Engineer: The target is a DUF7352 domain-containing protein from Mycolicibacterium, possibly just one domain of it: MRIIRHQIAITDYQEIDLPASGKALSVAMSRIPELQNHALDLWSADYESGPPKTLAIYVVGTGNPMPDGINPDWFIGTVVTPSGLVWHAFQGLINR

The starting design is an 88-residue minibinder: SKEREKLLKLIATVAELFIDALERAPNASKDFIKALKKLLKMAKDPNVDIGDVEKQLKKAIKGSEKNSTAEAVAKELLGLLIKYKKNQ

Backbone model:
Amino acid sequence: MRIIRHQIAITDYQEIDLPASGKALSVAMSRIPELQNHALDLWSADYESGPPKTLAIYVVGTGNPMPDGINPDWFIGTVVTPSGLVWHAFQGLINR
Amino acid sequence: SKEREKLLKLIATVAELFIDALERAPNASKDFIKALKKLLKMAKDPNVDIGDVEKQLKKAIKGSEKNSTAEAVAKELLGLLIKYKKNQ
Repeated sequence: MRIIRHQIAITDYQEIDLPASGKALSVAMSRIPELQNHALDLWSADYESGPPKTLAIYVVGTGNPMPDGINPDWFIGTVVTPSGLVWHAFQGLINR
Repeated sequence: SKEREKLLKLIATVAELFIDALERAPNASKDFIKALKKLLKMAKDPNVDIGDVEKQLKKAIKGSEKNSTAEAVAKELLGLLIKYKKNQ
């Protein structure tokens, strides 16, 4: 097993592709200083087996309604950006 | 200038992240994606007028969903651009 970093957008819904079986582990501010208010780093476990997998990632602002398809058991984390905005990341159902 | 280059690179990077995410989102506005693609092209042009970049970023914000996460991030990016102009 290894850990992979994904640079992700701060947007309500997105998909990330894992190279094999795995899961989302945590979220943080971008490690790139200029991007700390504009992007997130998402860390995933790569189990290094099984077929490629797509995860649905939802980013929700504090006080905004939770979209359909979020799985609350798949909460990833909360990030407070230097500008003071607060982002909550969840894994959820693929929206198709 | 170095500040101009850094600002344009940041705008391009954020626009590209949004475009990549939104093209896979079933409910994403086609107008917002189109505005972001134009913004990305402008931000990669080394001779672009910063005033034109500002106008296009405002247009992208208007094309975004009200109170969306993308709107909030795009407004912060606009704030950086306005600050850059004031320091010129």

How does it sit on the target?

Analyst: Every structure and binding outcome here is a computed prediction, with no assay behind it. The binder docks mainly through helices 1 and 4. Its L10, V14, V73 and L77 gather around the target's H38, while L17 and F18 lie against the target's A9. Binder R24 forms salt bridges with target E15 and D17. Early in helix 4, T69 hydrogen-bonds to the target's loop from I10 to D12, and further along E76 hydrogen-bonds to the target's S83.

Engineer: What does N27S do, in the loop after helix 1?

Analyst: The variant is expected to bind about as well as the starting design. Asparagine only grazes the target's N95, and serine makes no lasting contact, so little seems to be at stake.

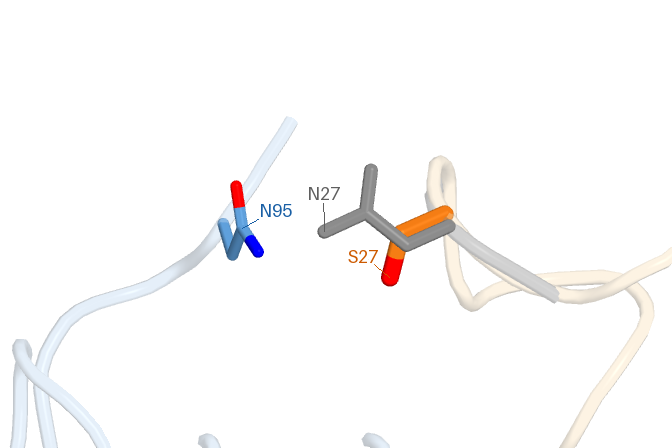
N27S near the target's N95, with the old side chain in gray, the new one in orange and target residues in blue. Each close-up shows one of several predicted models, with close polar atoms joined by dashes; the text goes by what most predictions agree on, which may be fewer bonds.

Engineer: And L10H, in helix 1?

Analyst: That is expected to be a far weaker binder. Leucine rests against the target's H38, whereas histidine turns to the target's E34 and hydrogen-bonds to its backbone. Binder T13 and L17 also lose contact with target L35 and Q7. The new polar bond apparently cannot replace a nonpolar fit against the H38 ring.

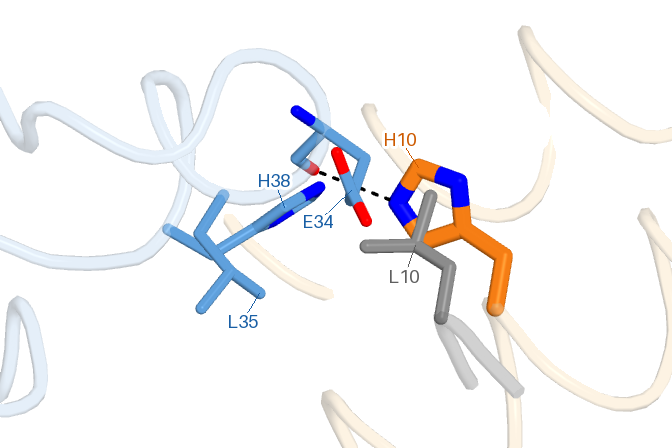
L10H with the target's E34, L35 and H38.

Engineer: What about R24E/A25T, where helix 1 ends?

Analyst: The pair is expected to make a weaker binder. Threonine keeps alanine's contact with the target's Y13. Glutamate, however, gives up arginine's salt bridges and puts a negative charge near the target's D17. Repulsion is the likely cause, though this variant cannot separate the mutations.

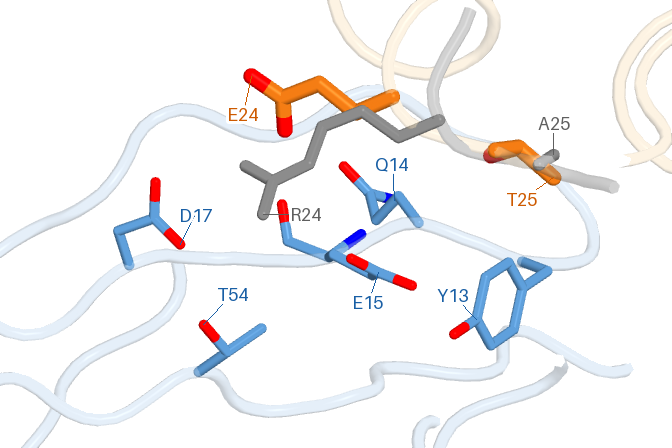
R24E/A25T with the target's Y13, Q14, E15 and D17.

Engineer: And R24E alone?

Analyst: Again a weaker binder is expected, so the charge reversal does harm without A25T. The salt bridges disappear, and this time glutamate sits near the target's E15, still facing the same acidic patch.

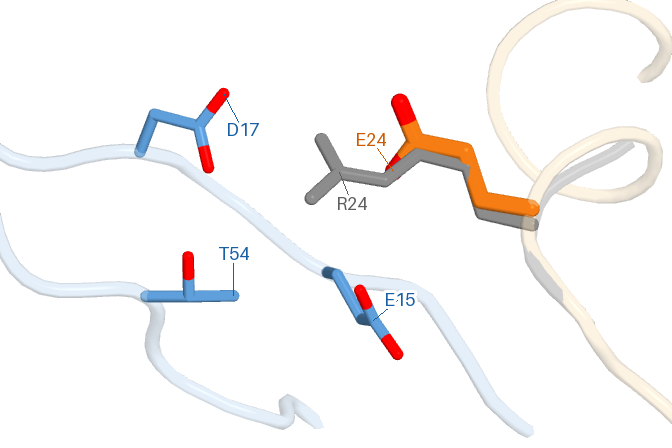
R24E with the target's E15, D17 and T54.

Engineer: How does T13V fare, in helix 1?

Analyst: Predicted binding is essentially unchanged. Valine is shaped like threonine and leans on the target's L35 in the same way, suggesting the hydroxyl is dispensable. The starting design remains the parent sequence.

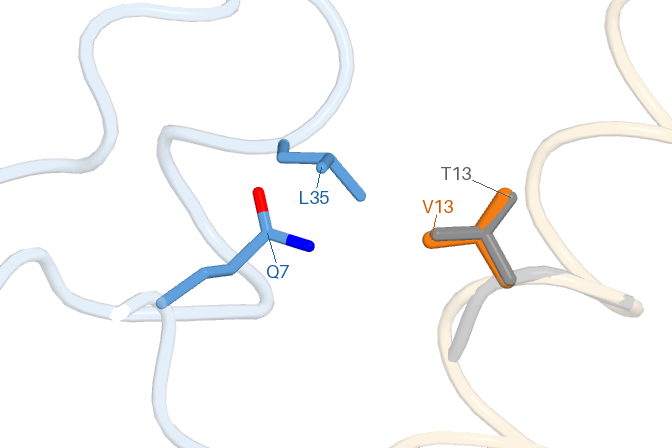
T13V with the target's Q7 and L35.

Engineer: What happens with T69S, in helix 4?

Analyst: This variant is expected to be a stronger binder, and it becomes the parent sequence. Serine keeps the hydrogen bonding to the target's D12 and the contacts with I10, T11 and W87. It trades threonine's bonds to the backbone of that loop for one to the backbone of the target's V59. Dropping the methyl group may let the hydroxyl settle more comfortably in a tight, polar site.

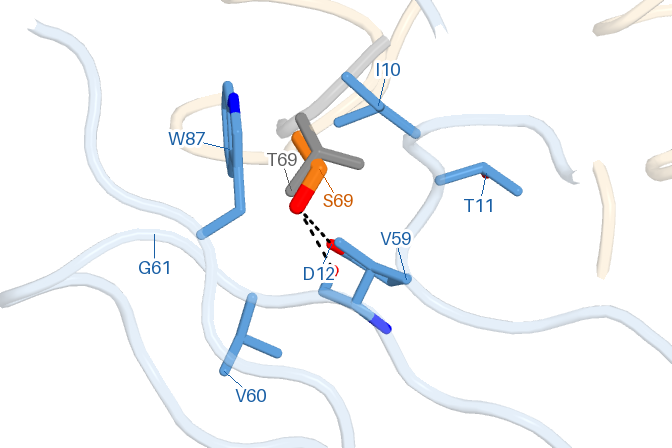
T69S with the target's I10, T11, D12, V59 and W87.

Engineer: And K44Q, in helix 2?

Analyst: It is expected to bind much like the parent sequence. Neither side chain has a steady contact with the target, which probably explains the indifference.

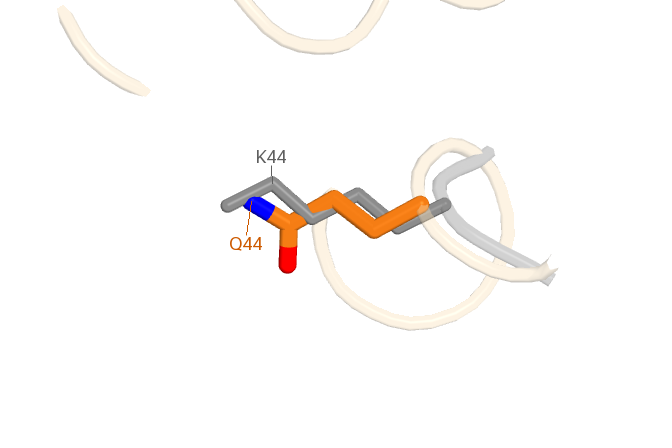
K44Q, with no target residue close enough to draw.

Engineer: What about F18I/E76N, in helices 1 and 4?

Analyst: Together they leave predicted binding about level. Isoleucine stays nonpolar but touches the target's T11 instead of A9. The shorter asparagine loses glutamate's hydrogen bond to the target's S83 and only skims L85. That bond looks nonessential, unless one mutation is compensating for the other.

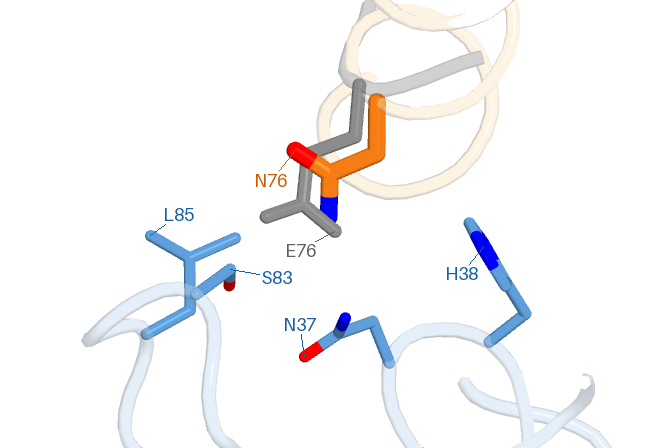
E76N with the target's N37, H38, S83 and L85.

Engineer: What does S69N do?

Analyst: The expectation is a binder neither stronger nor weaker. Asparagine hydrogen-bonds to the backbone of the target's T11 and V59, and its own backbone still bonds to D12. A compact amide can apparently do the hydroxyl's job, but the parent sequence keeps serine.

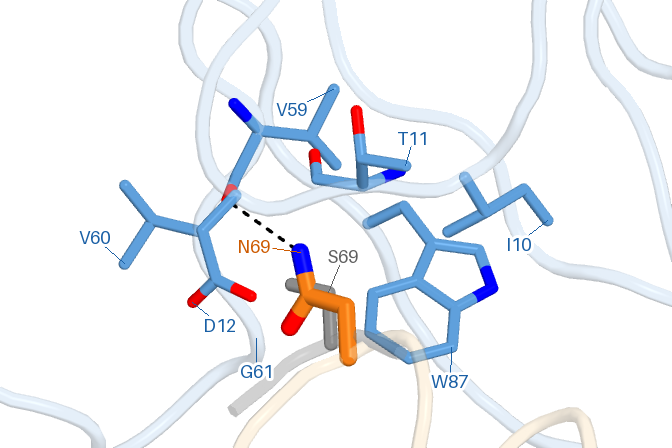
S69N with the target's I10, T11, D12, V59 and W87.

Engineer: And G63A/E65K, in helix 3 and the loop after it?

Analyst: Here a stronger binder is expected, and both mutations join the parent sequence. Binder E65 sits near the target's D12, acid beside acid, and lysine removes that repulsion without forming a steady contact. Binder N67 exchanges its bond to target N64 for bonds to T11 and the D12 backbone, while S69 bonds to the T11 and D12 backbone in place of V59. Position 63 stays off the interface, though alanine may steady the helix better than glycine. Either mutation, or both, could account for the gain.

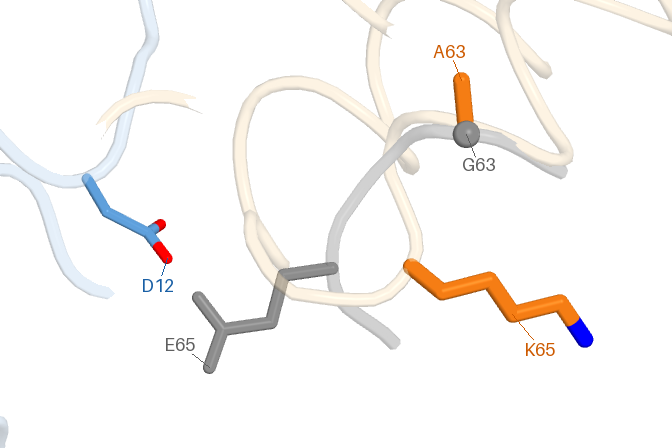
G63A/E65K with the target's D12.

Engineer: How about L22Q/S69L, in helices 1 and 4?

Analyst: A much weaker binder is the expected result. Position 22 only brushes the target's T11 either way. Leucine at 69 still touches the target's I10, T11 and W87, but all of serine's hydrogen bonds vanish, as do those from binder N67 to T11 and D12. A bulky nonpolar group probably leaves the loop's polar atoms unsatisfied, although L22Q may contribute.

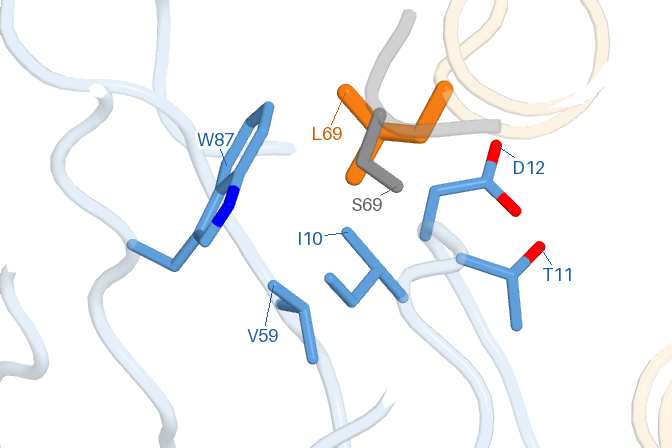
S69L with the target's I10, T11, D12, V59 and W87.

Engineer: What comes of L10R/L22H, both in helix 1?

Analyst: This combination is expected to be a weaker binder. Arginine keeps contact with the target's H38 and hydrogen-bonds to it and to the E34 backbone, while histidine bonds to the target's T11. Meanwhile binder S69 shifts its bonding from the T11 and D12 backbone to V59, and R24 loses its bridge to target D17. The added bonds may come at the cost of the overall fit, but neither mutation can be singled out.

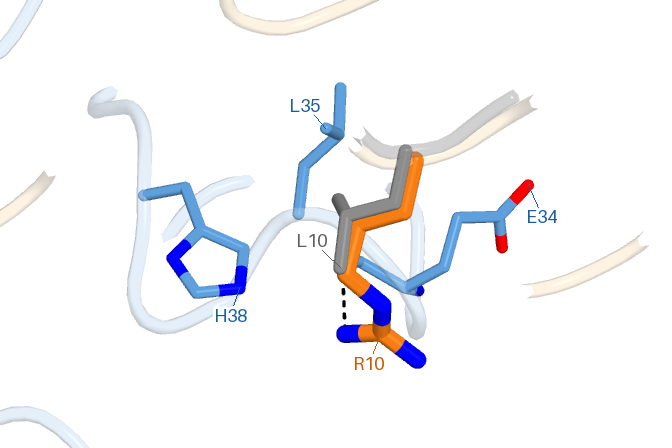
L10R with the target's E34, L35 and H38.

Engineer: And R24A?

Analyst: No real change in binding is expected. Alanine forms no salt bridges and hardly reaches the target's E15. Since removing arginine is tolerated, the penalty for R24E probably comes from adding a negative charge more than from losing the bridges.

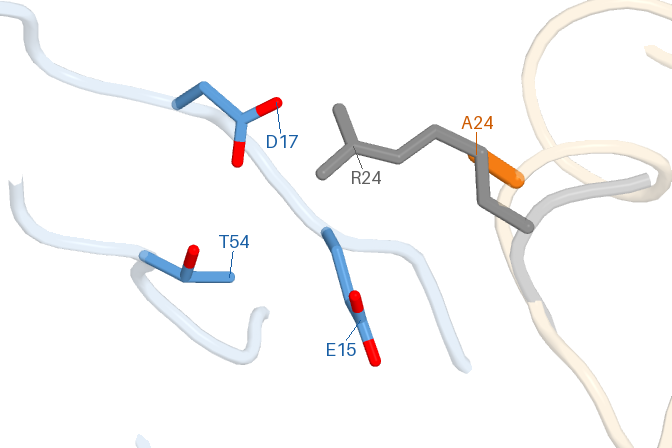
R24A with the target's E15, D17 and T54.

Engineer: What about G51D/L81V, in helices 3 and 4?

Analyst: The variant and the parent sequence are expected to bind about equally. Neither position engages the target before or after, so the mutations are presumably just tolerated by the fold.

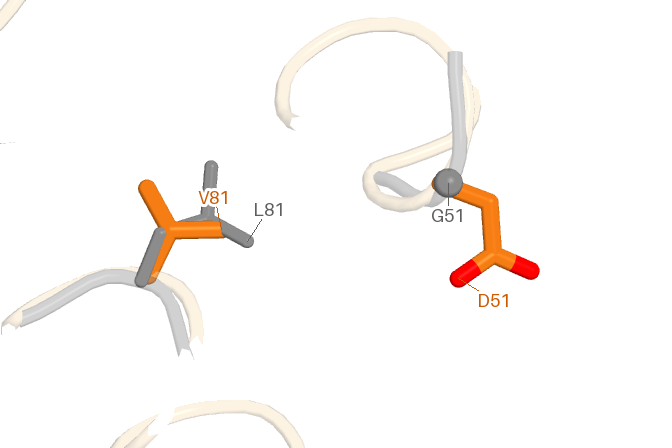
G51D/L81V, with no target residue near enough to show.

Engineer: What does F18K do, in helix 1?

Analyst: It is expected to yield a weaker binder. Phenylalanine covers the target's A9 and T11, while lysine makes only glancing contact with A9 and I10. Binder N67 also loses its hold on target T11 and D12. Given that isoleucine is tolerated alongside E76N, this site seems to prefer nonpolar bulk, aromatic or not.

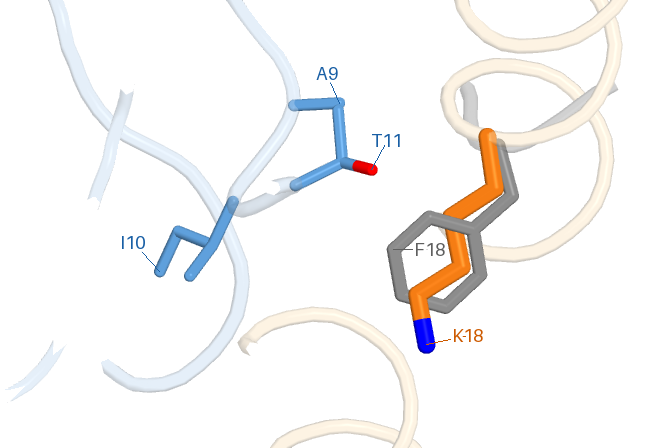
F18K with the target's A9, I10 and T11.

Engineer: And L10A/E76A?

Analyst: That variant is expected to be a far weaker binder. Alanine at 10 no longer reaches the target's H38, and alanine at 76 loses target S83 and L85. Binder N67 again lets go of target T11 and D12. The other results at these positions make losing leucine the likelier cause, but E76A could share the blame.

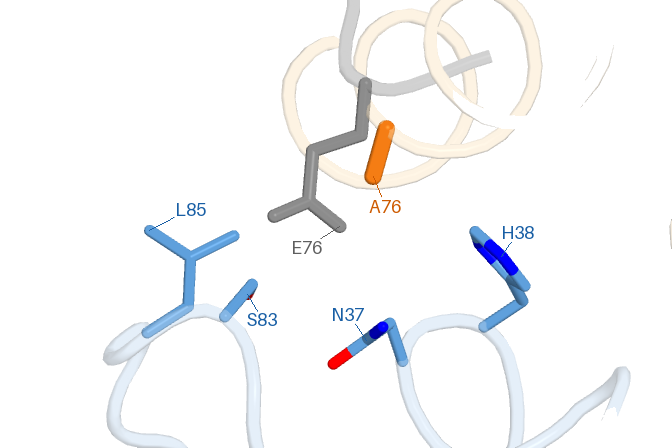
E76A with the target's N37, H38, S83 and L85.

Engineer: Which design comes out best overall?

Analyst: The one carrying G63A/E65K/T69S, which is expected to be a far stronger binder than the starting design and has a confidently predicted interface: SKEREKLLKLIATVAELFIDALERAPNASKDFIKALKKLLKMAKDPNVDIGDVEKQLKKAIKASKKNSSAEAVAKELLGLLIKYKKNQ

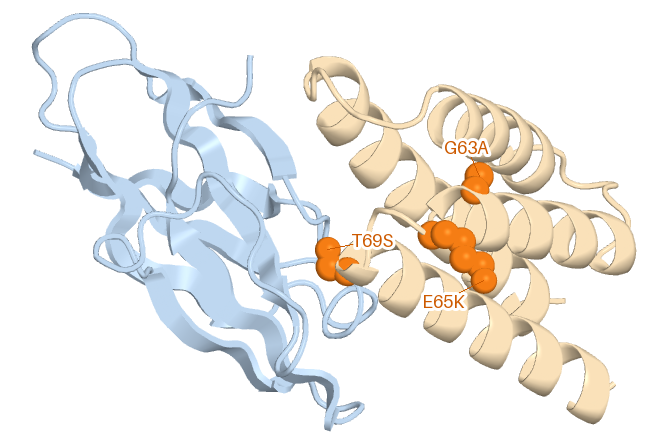
The final complex, with the target in pale blue, the binder in pale orange and the side chains that differ from the start as orange spheres.

Engineer: So what does this target want from a binder?

Analyst: The predictions favor nonpolar side chains around the target's H38, especially leucine at binder position 10, since every variant replacing it does worse. V14, V73 and L77 complete that cluster, though they are never varied. Position 18 appears to need nonpolar bulk near the target's A9 and T11.

At the target's loop from I10 to D12, they favor a compact hydrogen-bonding residue at 69, serine or asparagine, with binder N67 bonding alongside. Alanine at 63 and lysine at 65 are favored as a pair.

They argue against lysine at 18, against an acid at 24 facing the target's E15 and D17, and probably against leucine at 69 or an acid at 65. Extra hydrogen bonds alone do not improve predicted binding when they disturb the surrounding fit.